This site asks a binder to cover exposed aromatic and aliphatic side chains while coping with the acids, arginines and glycine-containing loops around them. Burying the greasy patches is favorable, but any charge buried with them gives up its water and needs a partner in return.

The target is a nuclease-like protein from Halalkalicoccus, possibly just one domain of it: MNRRTFLATAGVALSGPGIASAAPPTRPPIRLYSPASQLAADGSPLTDDSVVAAWAEPTAYNRTAGRSEPVRYDGSIPLVSIDGRVAGIGSMLVADPARQGGHATYADSNGRALLALWDALVDGTRVRWDATHDQYWSLDAFGRFRDLAGREGYELGSADAVDRSTLADADGLVVTTPPRAFDPEELDALAAFVDRGGALFLHDQATFRGLDETDNLNAIAERLDLAFRFNADEVNDDEANAGAPFEVLTTAYDPDQFV

The starting design is a 90-residue helical minibinder: GITKEEAKEMADELLEKVEEFKDDEVSAQEALDVAKEIIDKLEASEEYKELAKKAKKYYDVAKEAAEGGDFHKTEIVLHKLYFLLIKTLR

Predicted structure:
């Protein structure tokens, strides 16, 4: 039993997706801008609580964003999933508002949530952004978070290649929605990186038809034989939102991973 | 063809139009027209032909979203197009 779970449930048996406790020592909500959900490895709805670290609220729904109908959920929708030292995250979480046209800035809680996840998965202090797959969300889009992480002792930089020698100098690697596909040697380098204890953070976001970003993330997930895949959807919530349905709020996350 | 400096200026015009579209000051079509003008000029240049092909994918996605009334997606994709242009033209 961890301290956060104890605090969240003190005197109240209100643990579970989508419900704030009646005594709000509460999980502050995390905010996901235009998020996409995760699937099980076989492409079915992901329901495994041991894999999912954050769920959308019960009022959430998904809609078509990719080339075909997305997989739909009967139950809660997964927004963050973890397999070993690899996290799949349905949005950028911490991108600067200026790089998103002023939309959906992260709250302080987003920065703390991502740092808590880094503290759990990263063995070391050197975290790099992949800069080599035409990513829109390069490190320079994360200035606020870079400052926050730097104050917490992390050293952030960009990786100019995805190969064994470059990744040898990293303890964690961030891959944001990659428009360009990874070649087999790059996929092998990612597998070797994770096999030797590197932490990998795969950031999705709703991808519209004709952009291959989700497919390119799924090529990584397949190569690493991850317990999760990325859905071709956008998750919205007409009630639990930060001003628009695509600015999703959730408190339905594992406090051991995010607080 | 178009010079690098001219292409950067047109990309900045696109960002301005996308911001105006976000603020309901111009229509989605007005923002799409600026994007198409940039792409047409890049396509006419041998140097920027590959950038034009990449940019065309974003334009087509934004146009389809706008035709379906999904102006949030139109805005997202046009911002992605802008960043593709600026990153490539540095």
């Amino acid at each position: 039993m961890n301290r956060r779970t104890f605090l969240a449930t003190a005197g109240v048996a209100l643990s579970g997706p989508g419900i704030a406790s009646a005594a709000p020592p509460t999980r502050p909500p995390i905010r996901l801008y235009s998020p996409a959900s995760q699937l099980a490895a076989d492409g079915s709805p992901l329901t495994d609580d041991s894999v999912v670290a954050a769920w959308a609220e019960p009022t959430a729904y998904n809609r078509t964003a990719g080339r075909s109908e997305p997989v739909r959920y009967d139950g809660s929708i997964p927004l963050v999933s973890i397999d070993g030292r690899v996290a799949g995250i349905g949005s950028m979480l911490v991108a600067d508002p200026a790089r998103q046209g002023g939309h959906a800035t992260y709250a302080d809680s987003n920065g703390r949530a991502l740092l808590a996840l880094w503290d759990a998965l990263v063995d070391g202090t050197r975290v790099r952004w992949d800069a080599t797959h035409d990513q829109y969300w390069s490190l320079d889009a994360f200035g606020r978070f870079r400052d926050l992480a730097g104050r917490e002792g992390y050293e952030l930089g960009s990786a100019d290649a995805v190969d064994r020698s470059t990744l040898a100098d990293a303890d964690g690697l961030v891959v944001t929605t990659p428009p360009r596909a990874f070649d087999p040697e790059e996929l092998d380098a990612l597998a070797a990186f994770v096999d030797r204890g590197g932490a990998l953070f795969l950031h999705d976001q709703a991808t519209f038809r004709g952009l291959d970003e989700t497919d390119n993330l799924n090529a990584i997930a397949e190569r690493l034989d991850l317990a999760f895949r990325f859905n071709a959807d956008e998750v919205n919530d007409d009630e639990a939102n930060a001003g628009a349905p695509f600015e999703v709020l959730t408190t339905a996350y594992d406090p051991d991973q995010f607080v | 063809g178009i010079t690098k400096e001219e292409a950067k200026e047109m990309a900045d015009e696109l960002l301005e139009k996308v911001e105006e579209f976000k603020d309901d000051e111009v229509s989605a079509q007005e923002a799409l027209d600026v994007a198409k003008e940039i792409i047409d000029k890049l396509e006419a240049s041998e140097e920027y032909k590959e950038l034009a092909k990449k940019a065309k994918k974003y334009y087509d996605v934004a146009k389809e979203a706008a035709e379906g009334g999904d102006f949030h997606k139109t805005e997202i994709v046009l911002h992605k197009l802008y960043f593709l242009l600026i990153k490539t033209l540095r």

All structures here are models, and every effect on binding is calculated rather than measured.

At the start, the binder's helix 3 lays Y58, V61 and A65 against the target loop running from F208 to L211. On helix 4, H72 and K73 meet the target's E234, and K80 pairs with the target's E213. Mutations are written in binder numbering and always applied to the running best.

## Design 1

Y58F+H72E comes out far behind the starting design in the prediction. Binder Y58 rests on target L211, while binder H72 hydrogen-bonds to target E234 and lies against F246. The variant has no reliable docked arrangement, so its contacts cannot be read. Phenylalanine keeps the ring, whereas glutamate would put one acid beside another, making H72E the likelier culprit. Neither mutation is kept.

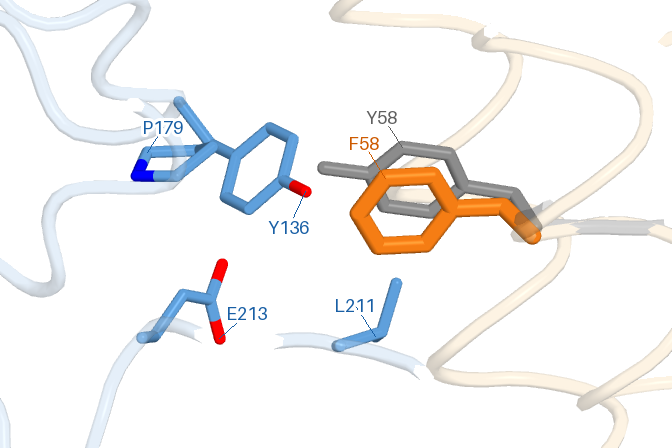
Y58F overlaid on the earlier pose near target Y136, P179, L211 and E213, with the old side chain gray, the new one orange and target residues blue. In every panel, a dashed line is a polar contact in that particular model; the text follows the consensus of the predictions, so the two can differ.

## Design 2

With K53E+V61A, predicted affinity rises. Position 53 has no lasting target contact either way. On helix 3, V61 touches target F208, G210 and L211, and the smaller alanine reaches only L211. Elsewhere, binder V77 gains contact with target L211 and binder H79 with target Y136, although K73 loses its salt bridge to target E234. Less bulk may let the helices settle against the loop, but the charge reversal could also contribute. This becomes the running best.

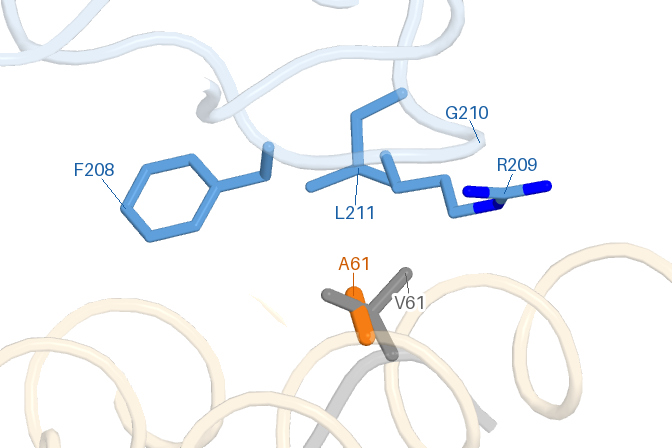
V61A beside target F208, R209, G210 and L211.

## Design 3

K57R+E64A is predicted to weaken binding sharply. Binder K57 only grazes target G210 and L211, and arginine extends to a salt bridge with D212. Further along helix 3, E64 lies against target R209, which alanine hardly reaches, and binder V77 loses target L211. Removing an acid beside an arginine plausibly costs more than the new ion pair repays. The running best stands.

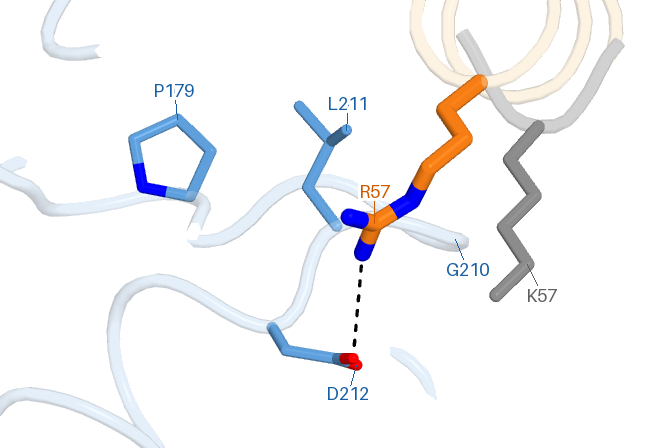
K57R with target P179, G210, L211 and D212.

## Design 4

Predicted binding is improved by D70S+H79K. In the binder's loop, serine gives up the salt bridge from D70 to target R63 and only brushes that residue. On helix 4, lysine stays against target Y136 but trades histidine's hydrogen bond with it for one to the backbone of target A98. Binder K73 also picks up target A206. A long, flexible donor may suit position 79, though the credit cannot be divided. Both mutations join the running best.

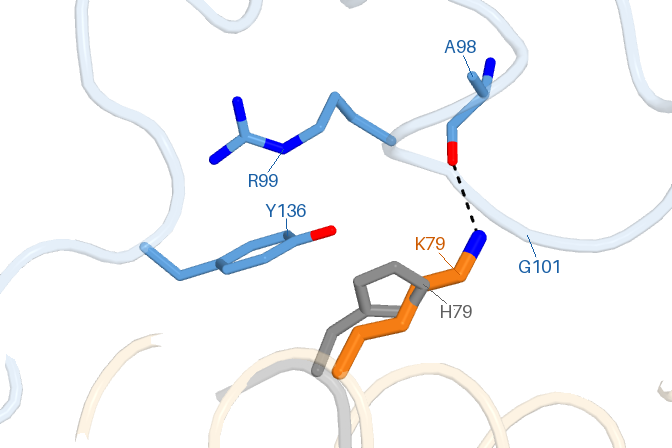
H79K among target A98, R99, G101 and Y136.

## Design 5

Predicted affinity falls steeply for K57E+H72E+K79Q, and no dependable pose emerges. The mutations replace the binder lysine skimming target L211, the histidine bonded to target E234, and the lysine spanning target Y136 and A98. Each makes the binder more negative, which probably suits a surface carrying D212, E213 and E234 poorly. None carries forward.

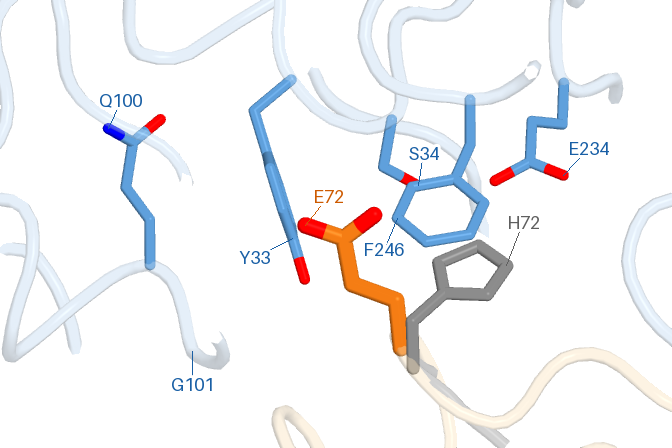
H72E superimposed on the earlier pose, with target Y33, E234 and F246 among the residues drawn.

## Design 6

H72I+F83H lands far behind the running best in the prediction. Again the model cannot place the binder with confidence. Isoleucine could offer target F246 a nonpolar surface, but its side chain cannot hydrogen-bond to E234. Histidine at 83 puts a smaller, more polar ring where phenylalanine meets target Y136. No acid is added here, so repulsion between acids cannot be the whole story of the losses involving position 72. Both are dropped.

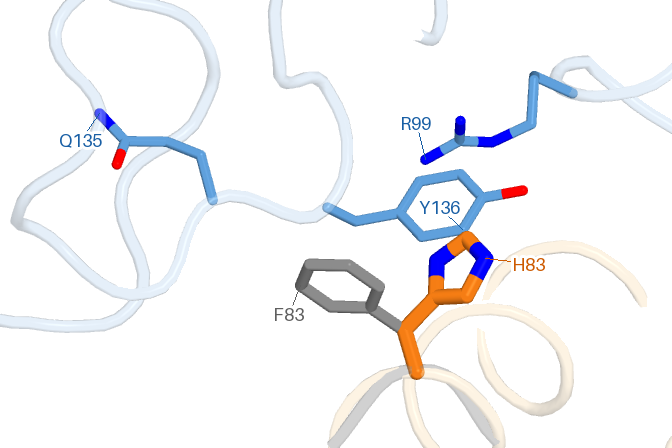
F83H placed on the earlier pose by target R99, Q135 and Y136.

## Design 7

For E64K+H72E+K73E, predicted binding is greatly reduced. The binder adopts a different pose. E64, salt-bridged to target R67 in the running best, becomes a lysine against target H103. Position 72 loses steady contact, and position 73 leaves target A206 and F208 for Y33, Q100 and G101, hydrogen-bonding to Y33. These new contacts probably reflect displacement, since the mutations would otherwise bring like charges together near target R67 and E234. The running best is unchanged.

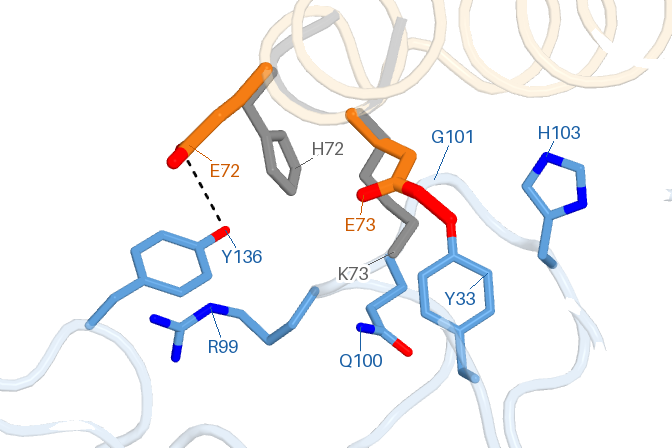
K73E and H72E, with the old binder laid onto the new pose, near target Y33, Q100, G101 and H103.

## Design 8

K57F+A61I brings a large fall in predicted affinity. Binder K57 and A61 both sit by target L211, so larger hydrophobes might look attractive, yet the variant yields no trustworthy complex. A rigid ring and a branched side chain may crowd the loop, and the charge at 57 disappears too. Neither is retained.

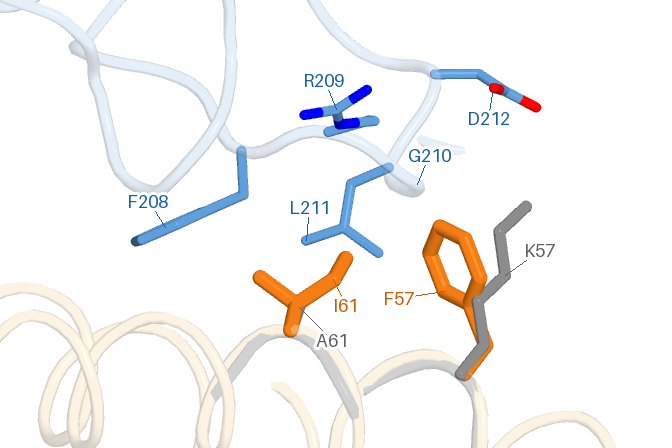
A61I and K57F overlaid on the earlier pose along target F208 to D212.

## Design 9

E47K+A61S+K73I comes out ahead in the prediction. Binder loop position 47 stays clear of the target, and S61 keeps alanine's contact with target L211. At 73, isoleucine lets go of target A206 but holds F208. Binder E64 gains contact with that ring as V77 loses it. Since K73 is no longer paired with target E234, a compact hydrophobe may cover F208 without the cost of desolvating an amine. That is an inference, and all three mutations enter the running best together.

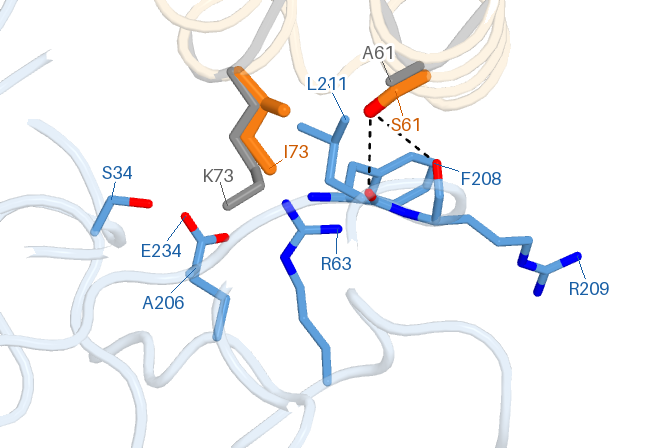
K73I and A61S with target residues including A206, F208, L211 and E234.

## Design 10

K54T+H72E is predicted to weaken binding by a wide margin. Binder K54 has only a glancing contact with target D134, which threonine loses. E72 keeps neither the hydrogen bond to target E234 nor the contact with F246. The pose shifts, pulling binder S61 off target L211, and binder E64 and A65 off F208. Because K54 does so little, this is the clearest suggestion that H72 anchors the interface. The variant is set aside.

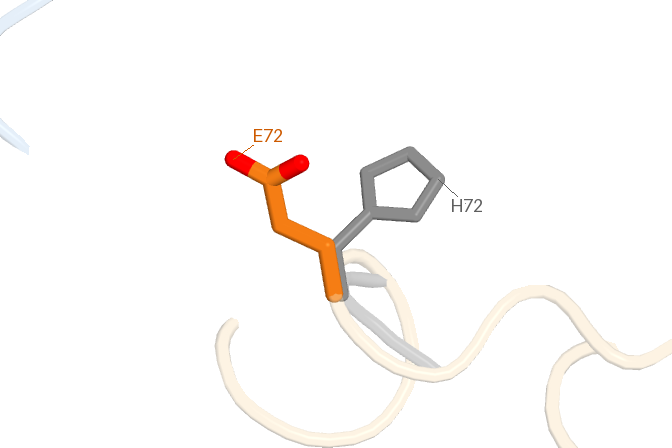
H72E, with the old binder laid onto the new pose and no target residue near enough to draw.

## Design 11

Predicted binding is essentially unchanged by D23T+S61N. Position 23, on helix 1, makes no persistent contact with either side chain. Asparagine at 61 reaches target F208 and G210 as well as L211, much as the original valine does. So the position can take a little more bulk, but the wider contact brings no evident benefit. The running best keeps D23 and S61.

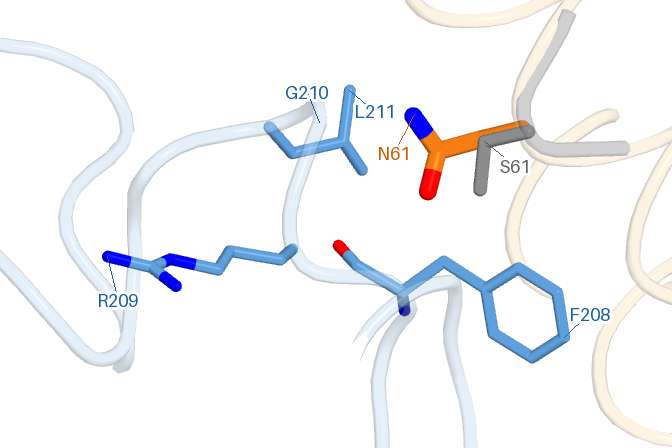
S61N against target F208, R209, G210 and L211.

## Design 12

With H72K+I73K, predicted affinity drops heavily, and the binder finds no convincing placement. Lysine at 72 could in principle pair with target E234, but it lacks the flat ring that H72 sets against F246. Lysine at 73 replaces isoleucine on target F208, but earlier running bests tolerate it, so suspicion falls mainly on H72K. Neither is adopted.

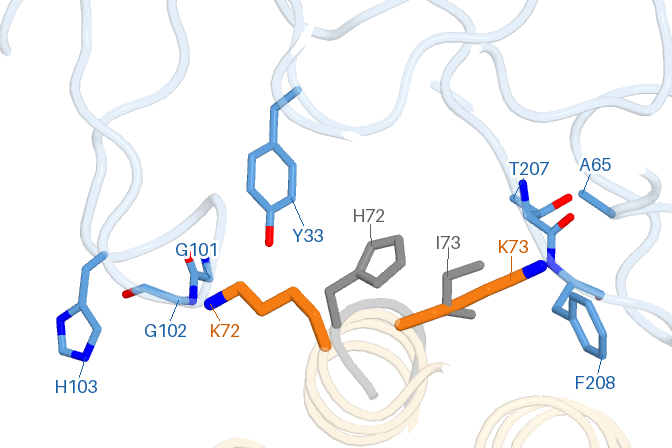
H72K and I73K superimposed on the earlier pose near target Y33, H103, T207 and F208.

## Design 13

S61E+E75I comes out behind in the prediction. Glutamate at 61 leaves target L211, touching F208 and hydrogen-bonding to the G210 backbone. Isoleucine at 75 loses glutamate's hydrogen bond to the target's G102 backbone and finds no replacement. Binder D23 gains a hydrogen bond to target H103 and binder I76 meets target Q100, but V77 comes off L211. Uncovering that leucine and losing the G102 bond may outweigh the additions. The running best holds.

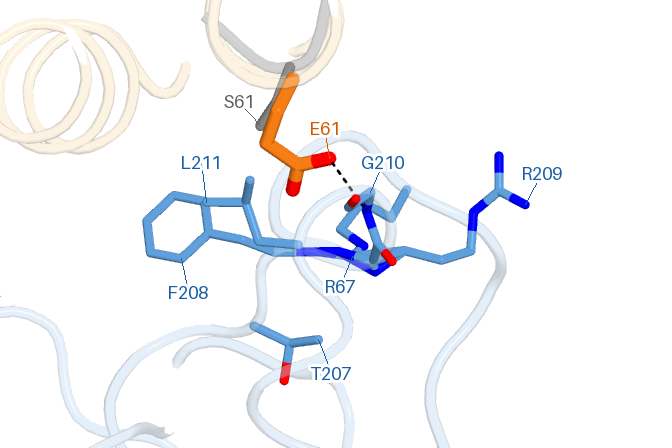
S61E alongside target R67 and the T207 to L211 loop.

## Design 14

Predicted binding is strongly reduced by K57A+Y58F+I73R, with no credible pose to inspect. In the running best, K57 forms a salt bridge with target D212, Y58 leans on L211 and I73 covers F208. The mutations remove that charge, strip the tyrosine hydroxyl and put a bulky cation by the target's ring. Any could matter, and with H72 intact, Y58F cannot be assumed harmless. All are discarded.

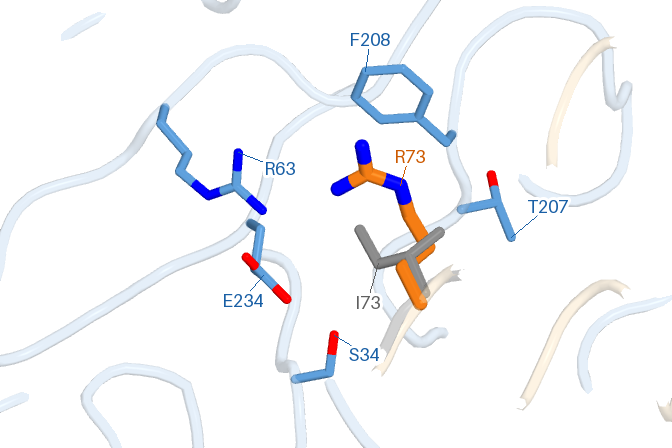
I73R placed on the earlier pose near target R63, T207, F208 and E234.

## Design 15

I73L+K80R is predicted to weaken binding. Leucine keeps target F208 and adds the target's A65 and A206, while arginine preserves lysine's contact with target Y136 and salt bridge to E213. Binder K22 gains a hydrogen bond to the target's G101 backbone. However, binder E64, V77 and K79 lose target F208, L211 and Y136, respectively, suggesting that even conservative swaps can disturb the neighbors' fit. Neither is kept.

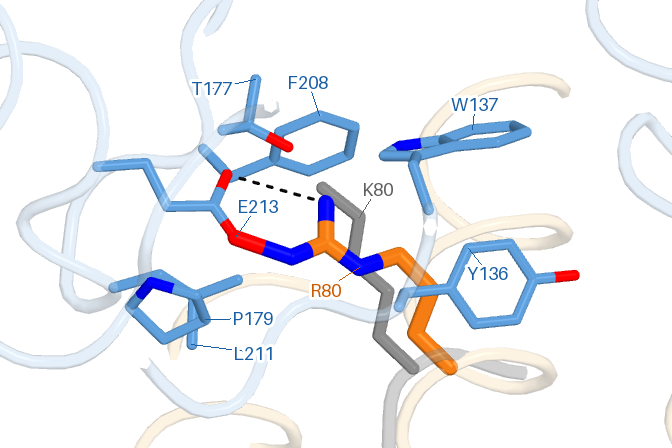
K80R among target Y136, W137, L211 and E213.

## What the predictions favor

Design 9 is the best overall, far ahead of the start in the prediction and with a confidently modelled interface. It carries E47K+K53E+V61S+D70S+H79K+K73I.

Its sequence is: GITKEEAKEMADELLEKVEEFKDDEVSAQEALDVAKEIIDKLEASEKYKELAEKAKKYYDSAKEAAEGGSFHITEIVLKKLYFLLIKTLR

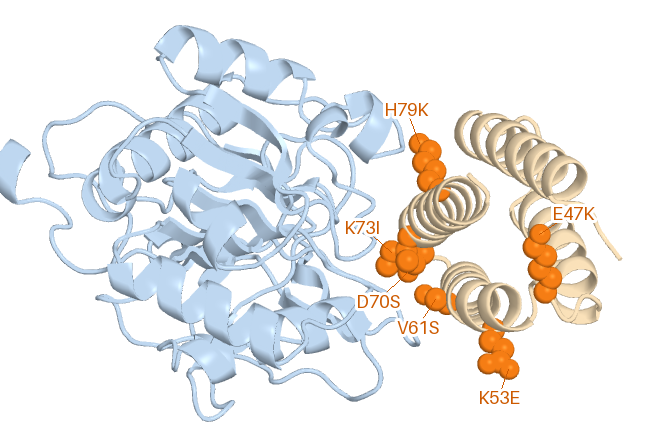
The whole final complex, with the target pale blue, the binder pale orange and side chains that differ from the start as orange spheres.

The predictions favor histidine at binder position 72, where it both hydrogen-bonds to target E234 and lies against F246. Every design with glutamate, isoleucine or lysine there falls far behind, although each carries other mutations too.

The target's F208 and L211 appear to want close nonpolar cover, supplied by binder Y58, A65, I73 and V77. Alanine or serine at 61 features in the gains, asparagine is tolerated, and isoleucine and glutamate appear only in losses. The target's Y136 is covered by binder I76, K79, K80 and F83.

Around these patches, the favored design matches binder K57, K80 and K87 to target D212, E213 and D134. Binder E64 pairs with target R209, S70 hydrogen-bonds to target R63, and E75 to the target's G102 backbone. The predictions argue against acids facing the target's acids, large side chains crowding the F208 loop, and adding a contact at the expense of the surrounding fit.